Minibinder variants against a bacterial DUF507 family protein

Target sequence: MLRTYGKQLTSAKRLARFRQAMGASPPLDDVAKQAKRRQMVERIAHEVIENLIVNAEHTPVVAAILRQMEEEFQSRFVFEYPVDGRDVQILKETQQGAQEITGAERAKVMRRLWEITLSKVDATML

Starting binder, 64 residues: MRERLRELARRVREAGMPRLARAVEAVLEIYEEAEREGVLNPELNETFARALAIFQRMFRRARQ

Folding the sequences together gives this model.
């Protein structure tokens, strides 16, 4: 209880700074463009990784990428390409079968997959 | 960037590697969409540059 006064003032000051920073929302156009950029990064990464997985076959670098993903997320992932031209499906294997991930979870997985791929390519394993 | 992707796709296809060429062409289409929508920025341009470098390395290795 004796620590409450000083911490409350510090927390209130931090909260006020946060609210001040959030008081001016970015224009909707800028938010939409940032979302499109993130989607495009995912699409680019997908084309690169698909070519590595499908066309270069099971190279040691592809195996290392997928193993690192499995270790970090404690899940095995499968990437499926819908025939209808929709974005790639990312499926997480579970005991009840493969379940599609979407939204924030999907975005996190794609971002990490791209980062790991770039790291392995920079190490000249291709 | 557009011209570099287009030239690589052409060279890859002339070399008889249609799967790699299709991947390069898909990235080229994404680049042209990014131009039309005005969303190019330094980070996205770096992503395209890294993708191009990976494709060029794959092409070079396949020809060894």
């Amino acid at each position: 209880m004796l620590r409450t006064y000083g911490k409350q003032l510090t927390s209130a000051k931090r909260l006020a700074r946060f609210r001040q920073a959030m008081g001016a929302s970015p224009p909707l156009d800028d938010v939409a463009k940032q979302a499109k950029r993130r989607q495009m990064v995912e699409r680019i990464a997908h084309e690169v990784i698909e070519n590595l997985i499908v066309n270069a076959e099971h190279t040691p670098v592809v195996a290392a990428i997928l193993r690192q993903m499995e270790e970090e997320f404690q899940s095995r992932f499968v990437f499926e390409y819908p025939v209808d031209g929709r974005d790639v499906q990312i499926l997480k294997e579970t005991q009840q079968g493969a379940q599609e991930i979407t939204g924030a979870e999907r975005a996190k997985v794609m971002r990490r997959l791209w980062e790991i791929t770039l790291s392995k390519v920079d190490a000249t394993m291709l | 960037m557009r011209e570099r992707l287009r030239e690589l796709a052409r060279r890859v296809r002339e070399a008889g590697m249609p799967r790699l060429a299709r991947a390069v062409e898909a990235v080229l289409e994404i680049y042209e969409e990014a131009e039309r929508e005005g969303v190019l920025n330094p980070e996205l341009n770096e992503t395209f540059a890294r993708a191009l470098a990976i494709f060029q390395r794959m092409f070079r290795r396949a020809r060894q």

The site centred on a helical stretch of the target, running from basic K33, K36 and R37, through hydrophobic M40, V41, I44 and V48, to N51 and L52, with L118 and V121 alongside. The starting binder covered it with helix 2, helix 3 and the loop between them. Every structure and binding outcome here came from computation, not from experiment. All swaps were in the binder, and each variant was made from and compared with the reference, the best design up to that point.

1. R19->G + A34->G + M58->L left predicted affinity about the same. The glycines in helix 2 gave up packing on target N55 and most of the contact with target M40, while L58 in helix 3 lay against target N51 and L52 as methionine had. The lost packing seemed dispensable in this setting, and the starting design remained the reference.

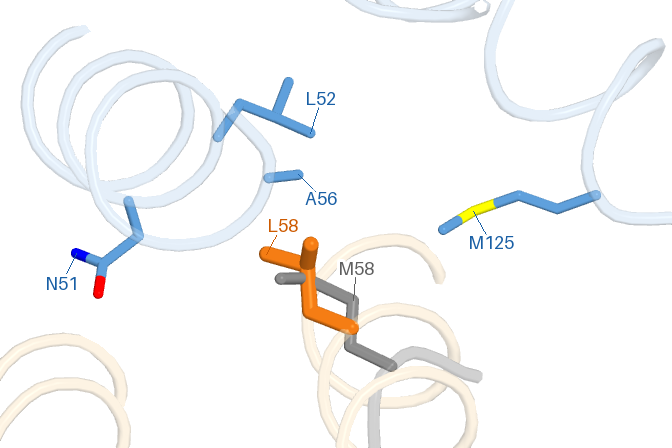
M58->L, with the old side chain gray, the new one orange, and target N51, L52, A56 and M125 blue. Throughout, dashed lines are the polar contacts of just the one model drawn; only those that persist from model to model count as bonds in the text.

2. R19->Y + R50->Y + M58->I made no appreciable difference to predicted affinity. Y50 in helix 3 kept the packing on target L118 and added a hydrogen bond to target D122. However, Y19 only grazed target N51 and N55, and I58 held target L52 but not N51, so the changes may have cancelled out.

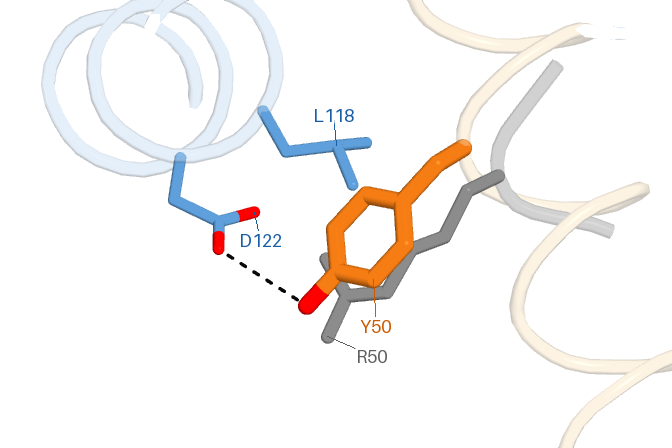
R50->Y beside target L118 and D122.

3. A23->L + F55->E gave a large predicted loss. In the reference, A23 in helix 2 rested on target N51 and F55 in helix 3 on target V48. The variant could not be placed reliably, so its contacts were unknown. A carboxylate facing hydrophobic target V48 was a plausible cause, as was crowding by the larger leucine.

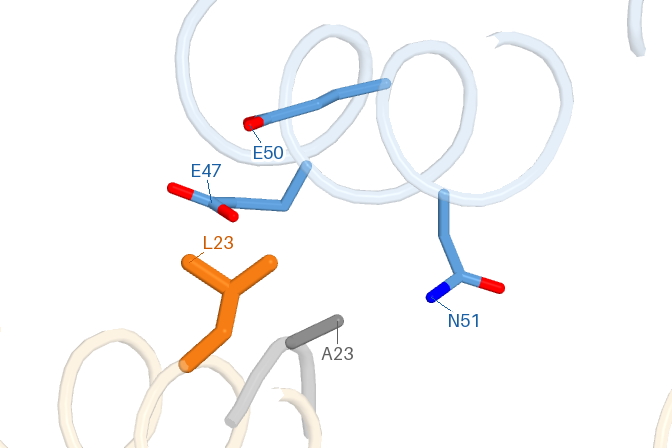
A23->L near target E47, E50 and N51, with the variant overlaid on the earlier design's pose.

4. With E37->G + R50->L, predicted affinity was essentially unchanged. Glycine removed the salt bridge from the end of helix 2 to target K36, but binder E33 paired with that lysine instead, possibly compensating. L50 packed on target L118 as arginine had, suggesting that this contact needed no positive charge.

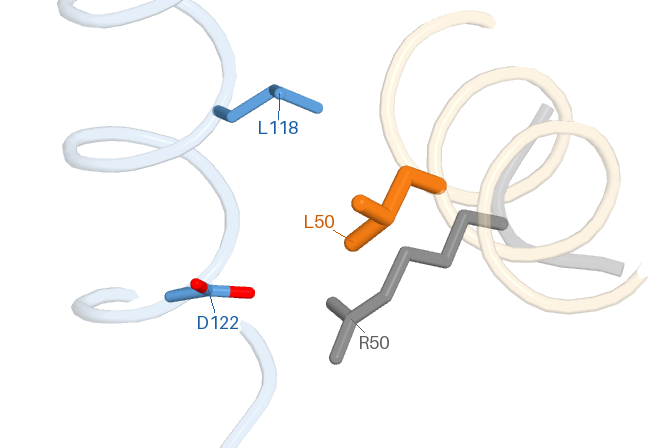
R50->L next to target L118 and D122.

5. A23->T + I54->Y was expected neither to help nor to hurt. T23 touched target E47 as well as N51. In helix 3, Y54 kept target V48, left V121, and reached L52 and N51, hydrogen bonding to the latter. Binder M58 lost its hold on target N51 and L52, so the ring appeared mainly to take over a neighbour's contacts.

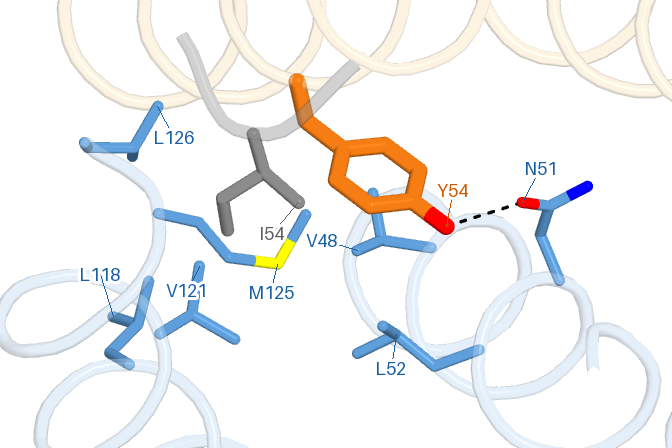
I54->Y among target V48, N51, L52 and V121.

6. R50->Q + R57->K produced a predicted gain. Q50 retained the packing on target L118. Further along helix 3, K57 traded arginine's hydrogen bond to the backbone of target V121 for packing on target M125. Slimmer polar side chains may have fitted this partly hydrophobic surface better, although neither swap was tested alone. Both were carried forward in the new reference.

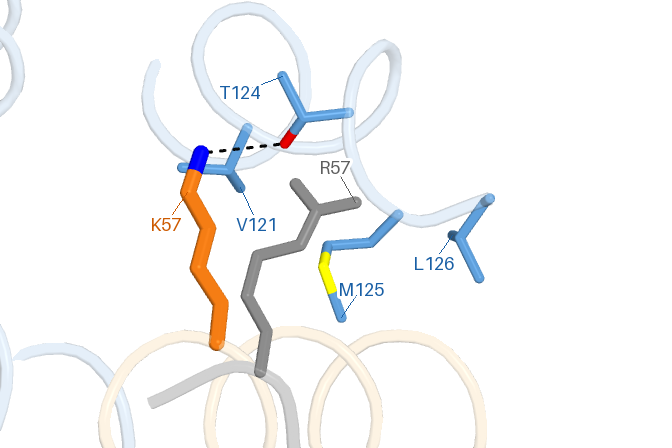
R57->K with target V121, T124, M125 and L126.

7. Predicted affinity was lower with E37->D + F48->W. D37 preserved the salt bridge to target K36, with its packing moving to target L28, and W48 in helix 3 sat on target I44 as phenylalanine had. These contacts did not explain the loss, though the bulkier indole may have been awkward to accommodate.

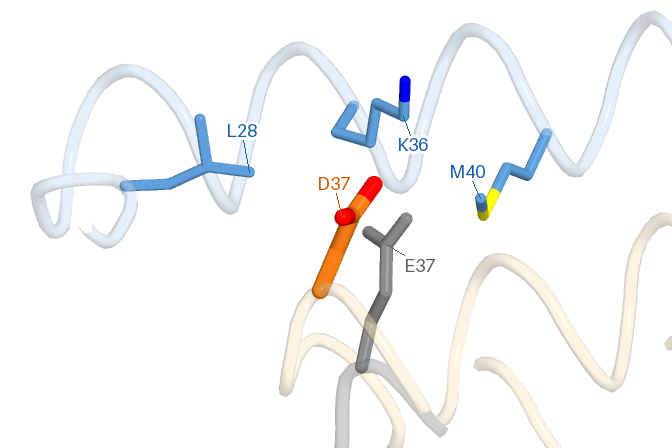
E37->D near target L28, K36 and M40.

8. E33->M + V39->L + F48->Y kept predicted affinity about level. In helix 2, M33 gave up salt bridges to target K36 and R43 and packing on M40, and met target F18, R19 and M22 instead. L39 kept the loop's backbone hydrogen bond to target R37, and Y48 stayed on target I44. The new packing may have offset the lost charge pairing.

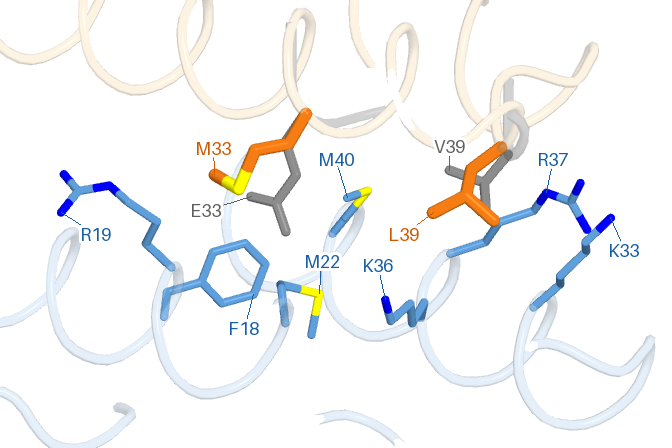
V39->L and E33->M with target F18, R19, M22, K36, R37 and M40, the old binder overlaid on the new pose.

9. E37->R + L40->K + A53->L was expected to hurt badly. No dependable binding arrangement emerged. Previously, E37 had paired with target K36, loop residue L40 had brushed target R37, and A53 in helix 3 had made no consistent contact. Repulsion between the added positive charges and this basic end of the site was a reasonable, unproven explanation.

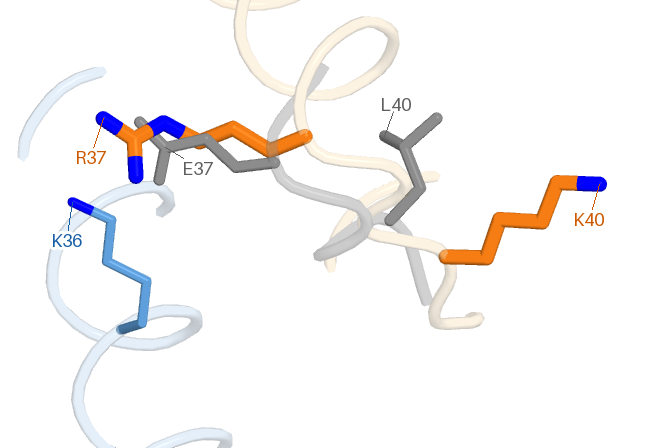
E37->R and L40->K beside target K36.

10. Predicted affinity increased with A23->G + E37->D + A53->S. G23 only skimmed target N51, where alanine had packed, D37 kept the salt bridge to target K36, and S53 made no lasting contact. Elsewhere, binder F55 gained target N51 and binder M58 gained target V48, perhaps because glycine let the helices settle closer. All three swaps entered the reference. E37->D had also been in variant 7, so it did not decide the outcome by itself.

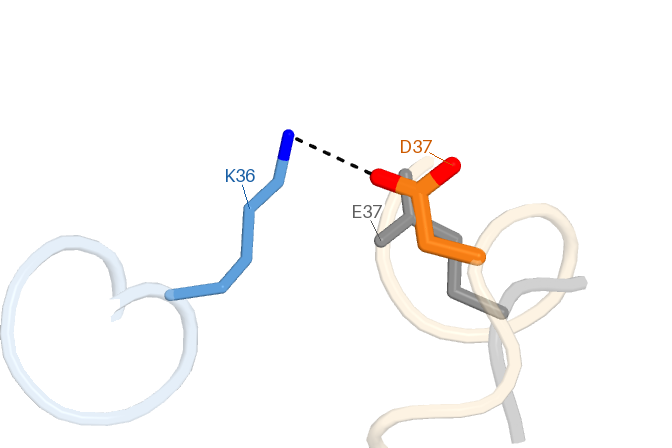
E37->D next to target K36.

11. R19->W + G23->K + T47->W lowered predicted affinity sharply. W19 moved from target V54 to N51, and K23 formed salt bridges with target E47 and E50. In helix 3, W47 kept target V41 and I44 but lost W114, and binder I54, F55 and M58 also shed contacts. The added bulk probably disturbed helix 3 more than the salt bridges could repay.

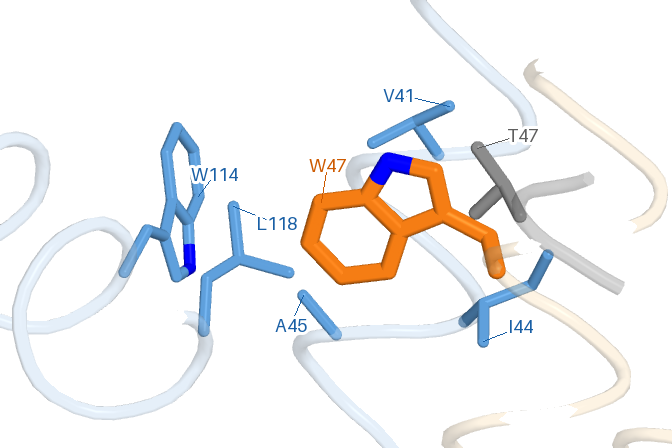
T47->W among target V41, I44, A45, W114 and L118.

12. V39->I + Q50->R + F55->L brought a predicted loss. I39 reproduced valine's loop contacts. R50 exchanged glutamine's hydrogen bond to target W114 for one to the backbone of target L118, and L55 lost the phenyl ring's packing on target V48 and scarcely reached N51. Together with variant 3, this suggested that F55 was a useful cover for target V48, though it was never changed alone.

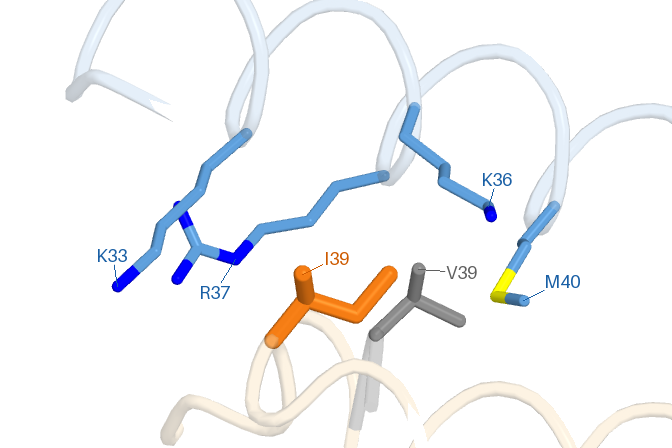
V39->I with target K33, K36, R37 and M40.

13. For D37->E + I54->Y + R61->L, predicted affinity was much lower. E37 still paired with target K36, Y54 exchanged target W114 for L52, and L61 lost arginine's faint contacts near the end of helix 3. Binder V27 and T47 also came away from target E47 and W114, respectively. Tyrosine had been tolerated in variant 5, so any cost of its bulk apparently depended on the surrounding residues.

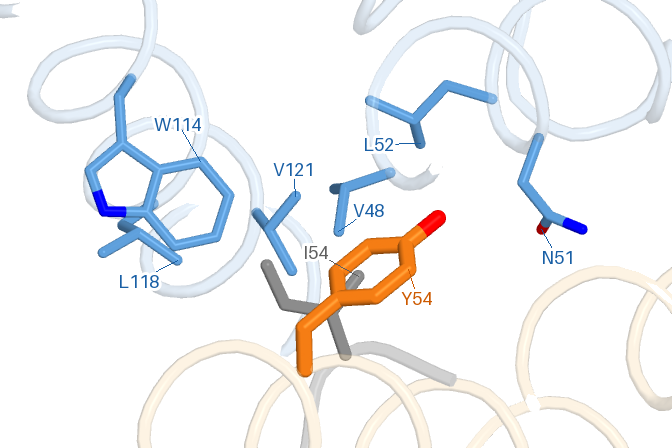
I54->Y near target V48, L52, W114 and V121.

14. D37->G + V39->G + M58->F led to a large predicted loss. The binder shifted on the target. G37 lost the salt bridge to target K36, and G39 lost valine's packing on target K33, K36, R37 and M40, its backbone bonding to target Q34 instead of R37. F58 kept target L52 but left V48 and N51 for I49. Since G37 had been tolerated in variant 4, the stripped loop or the new ring seemed likelier causes.

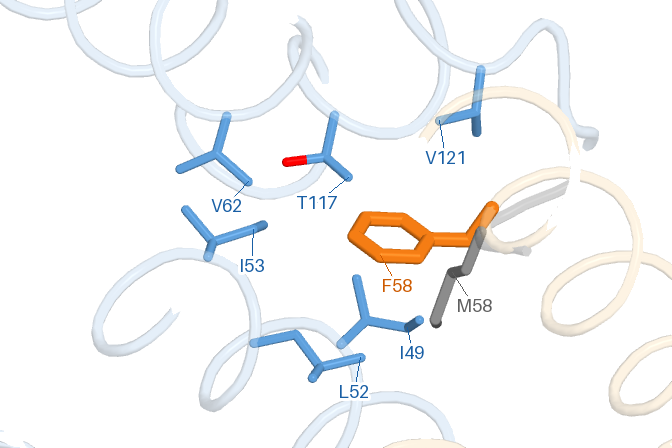
M58->F with target I49, L52, I53 and V121, the old binder overlaid on the new pose.

15. R19->H + E29->R + I54->V was expected to help. H19 stayed against target V54 and added a hydrogen bond to target E50. The binder's smaller V54 kept target V48 and V121 while releasing W114, and position 29 in helix 2 made no regular contact before or after. The new hydrogen bond and a more compact fit may both have contributed. This variant became the reference.

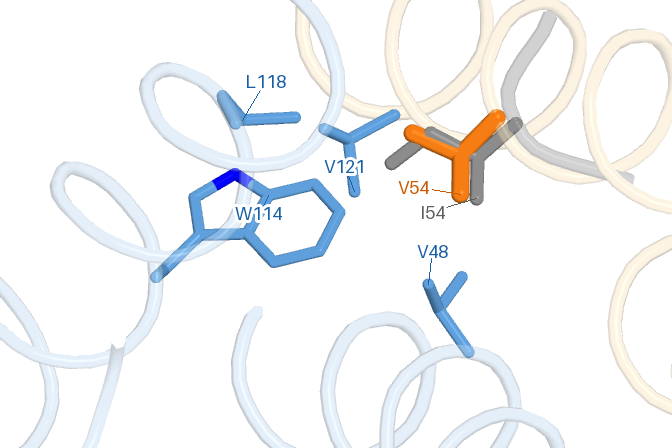
I54->V among target V48, W114, L118 and V121.

16. Predicted affinity decreased with H19->R + E33->Y + A62->Y. Binder R19 lacked histidine's hydrogen bond to target E50. Y33 left target K36, M40 and R43 for target F18, R19 and M22, and Y62 in helix 3 gained packing on target A56 and M125. A similar move at position 33 had been tolerated in variant 8, so the lost salt bridges were probably not the whole explanation.

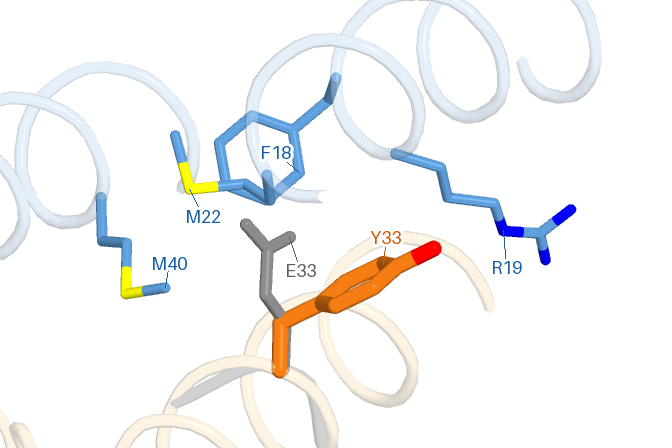
E33->Y with target F18, R19, M22 and M40, the old binder overlaid on the new pose.

17. Q50->I + M58->V decreased predicted affinity steeply. I50 touched target W114 and L118 but could not make glutamine's hydrogen bond to the indole. V58 met only target N55, whereas methionine had spanned target V48, N51, L52 and M125. Salt bridges from binder K57 and R61 also disappeared. Leucine and isoleucine had been tolerated at position 58, so valine may have been too short.

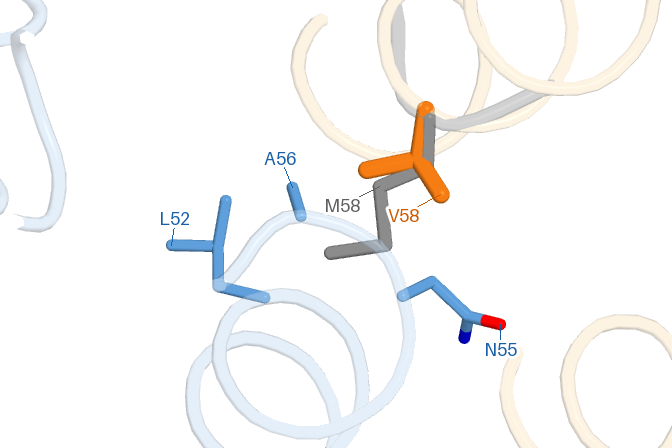
M58->V with target L52, N55 and A56, the old binder overlaid on the new pose.

18. H19->D + A34->V + Q50->T was expected to hurt considerably. D19 lost histidine's contacts with target E50 and V54, and may have been repelled by that glutamate. T50 packed on target W114 and L118 without the hydrogen bond. V34 still touched target M40, but binder E33 and V39 no longer did, which hinted at crowding around the methionine.

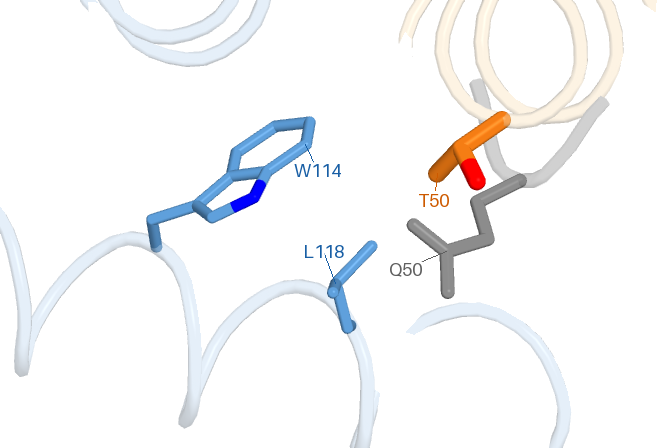
Q50->T beside target W114 and L118.

19. With I30->V + T47->E + R61->G, predicted affinity was far lower. Both V30 in helix 2 and E47 in helix 3 lost contact with target I44. The new glutamate hydrogen bonded to target W114, while binder Q50 ceased to. G61 gave up a salt bridge to target E57 and packing on M125. Uncovering the hydrophobic centre and placing a charge beside it probably contributed.

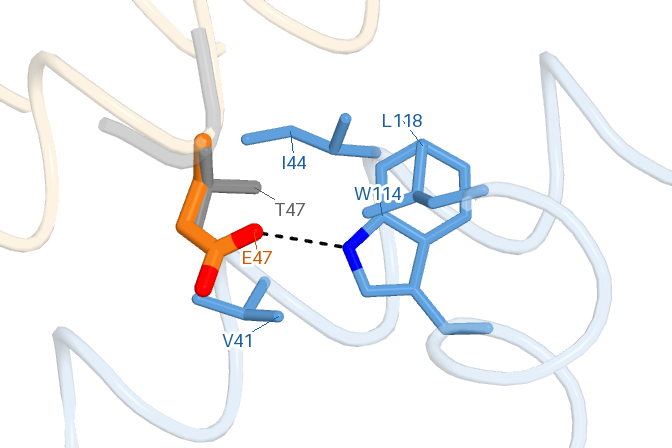
T47->E among target V41, I44, W114 and L118.

The best design overall was variant 15: MRERLRELARRVREAGMPHLARGVEAVLRIYEEAERDGVLNPELNETFAQALSVFQKMFRRARQ

It carried R19->H + A23->G + E29->R + E37->D + R50->Q + A53->S + I54->V + R57->K. Its predicted affinity was far higher than that of the starting design, and its interface was modelled with confidence.

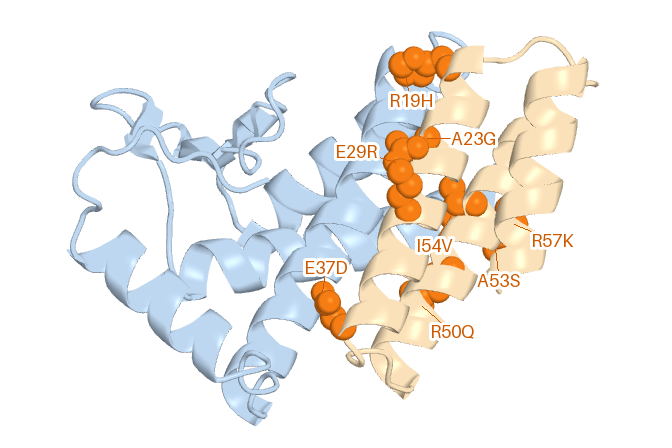
The final complex, with the target pale blue, the binder pale orange, and side chains that differ from the start as orange spheres.

The predictions favored close hydrophobic cover over target M40, I44, V48 and L52. Binder V27, I30 and A34 supplied it from helix 2, and L44, T47, F48, V54, F55 and M58 from helix 3, while V39 held the loop against target K33, R37 and M40. The preferred combination had small residues at binder positions 23 and 34, a compact uncharged one at 47, a small aliphatic one at 54, an aromatic ring at 55 and a long, flexible hydrophobe at 58.

Around that centre, the predictions favored matched polar groups: acidic binder residues at 33 and 37 facing target K36 and R43, H19 bonding to target E50, Q50 bonding to target W114, and K57 and R61 pairing with target D122 and E57. Because swaps always came in groups, these individual preferences remained inferences. On the same evidence, the binder changes to avoid were bulk at 23 or 47, negative charge at 19, 47 or 55, positive charge at 37 and 40, and cutting back to glycine at 39 or valine at 58.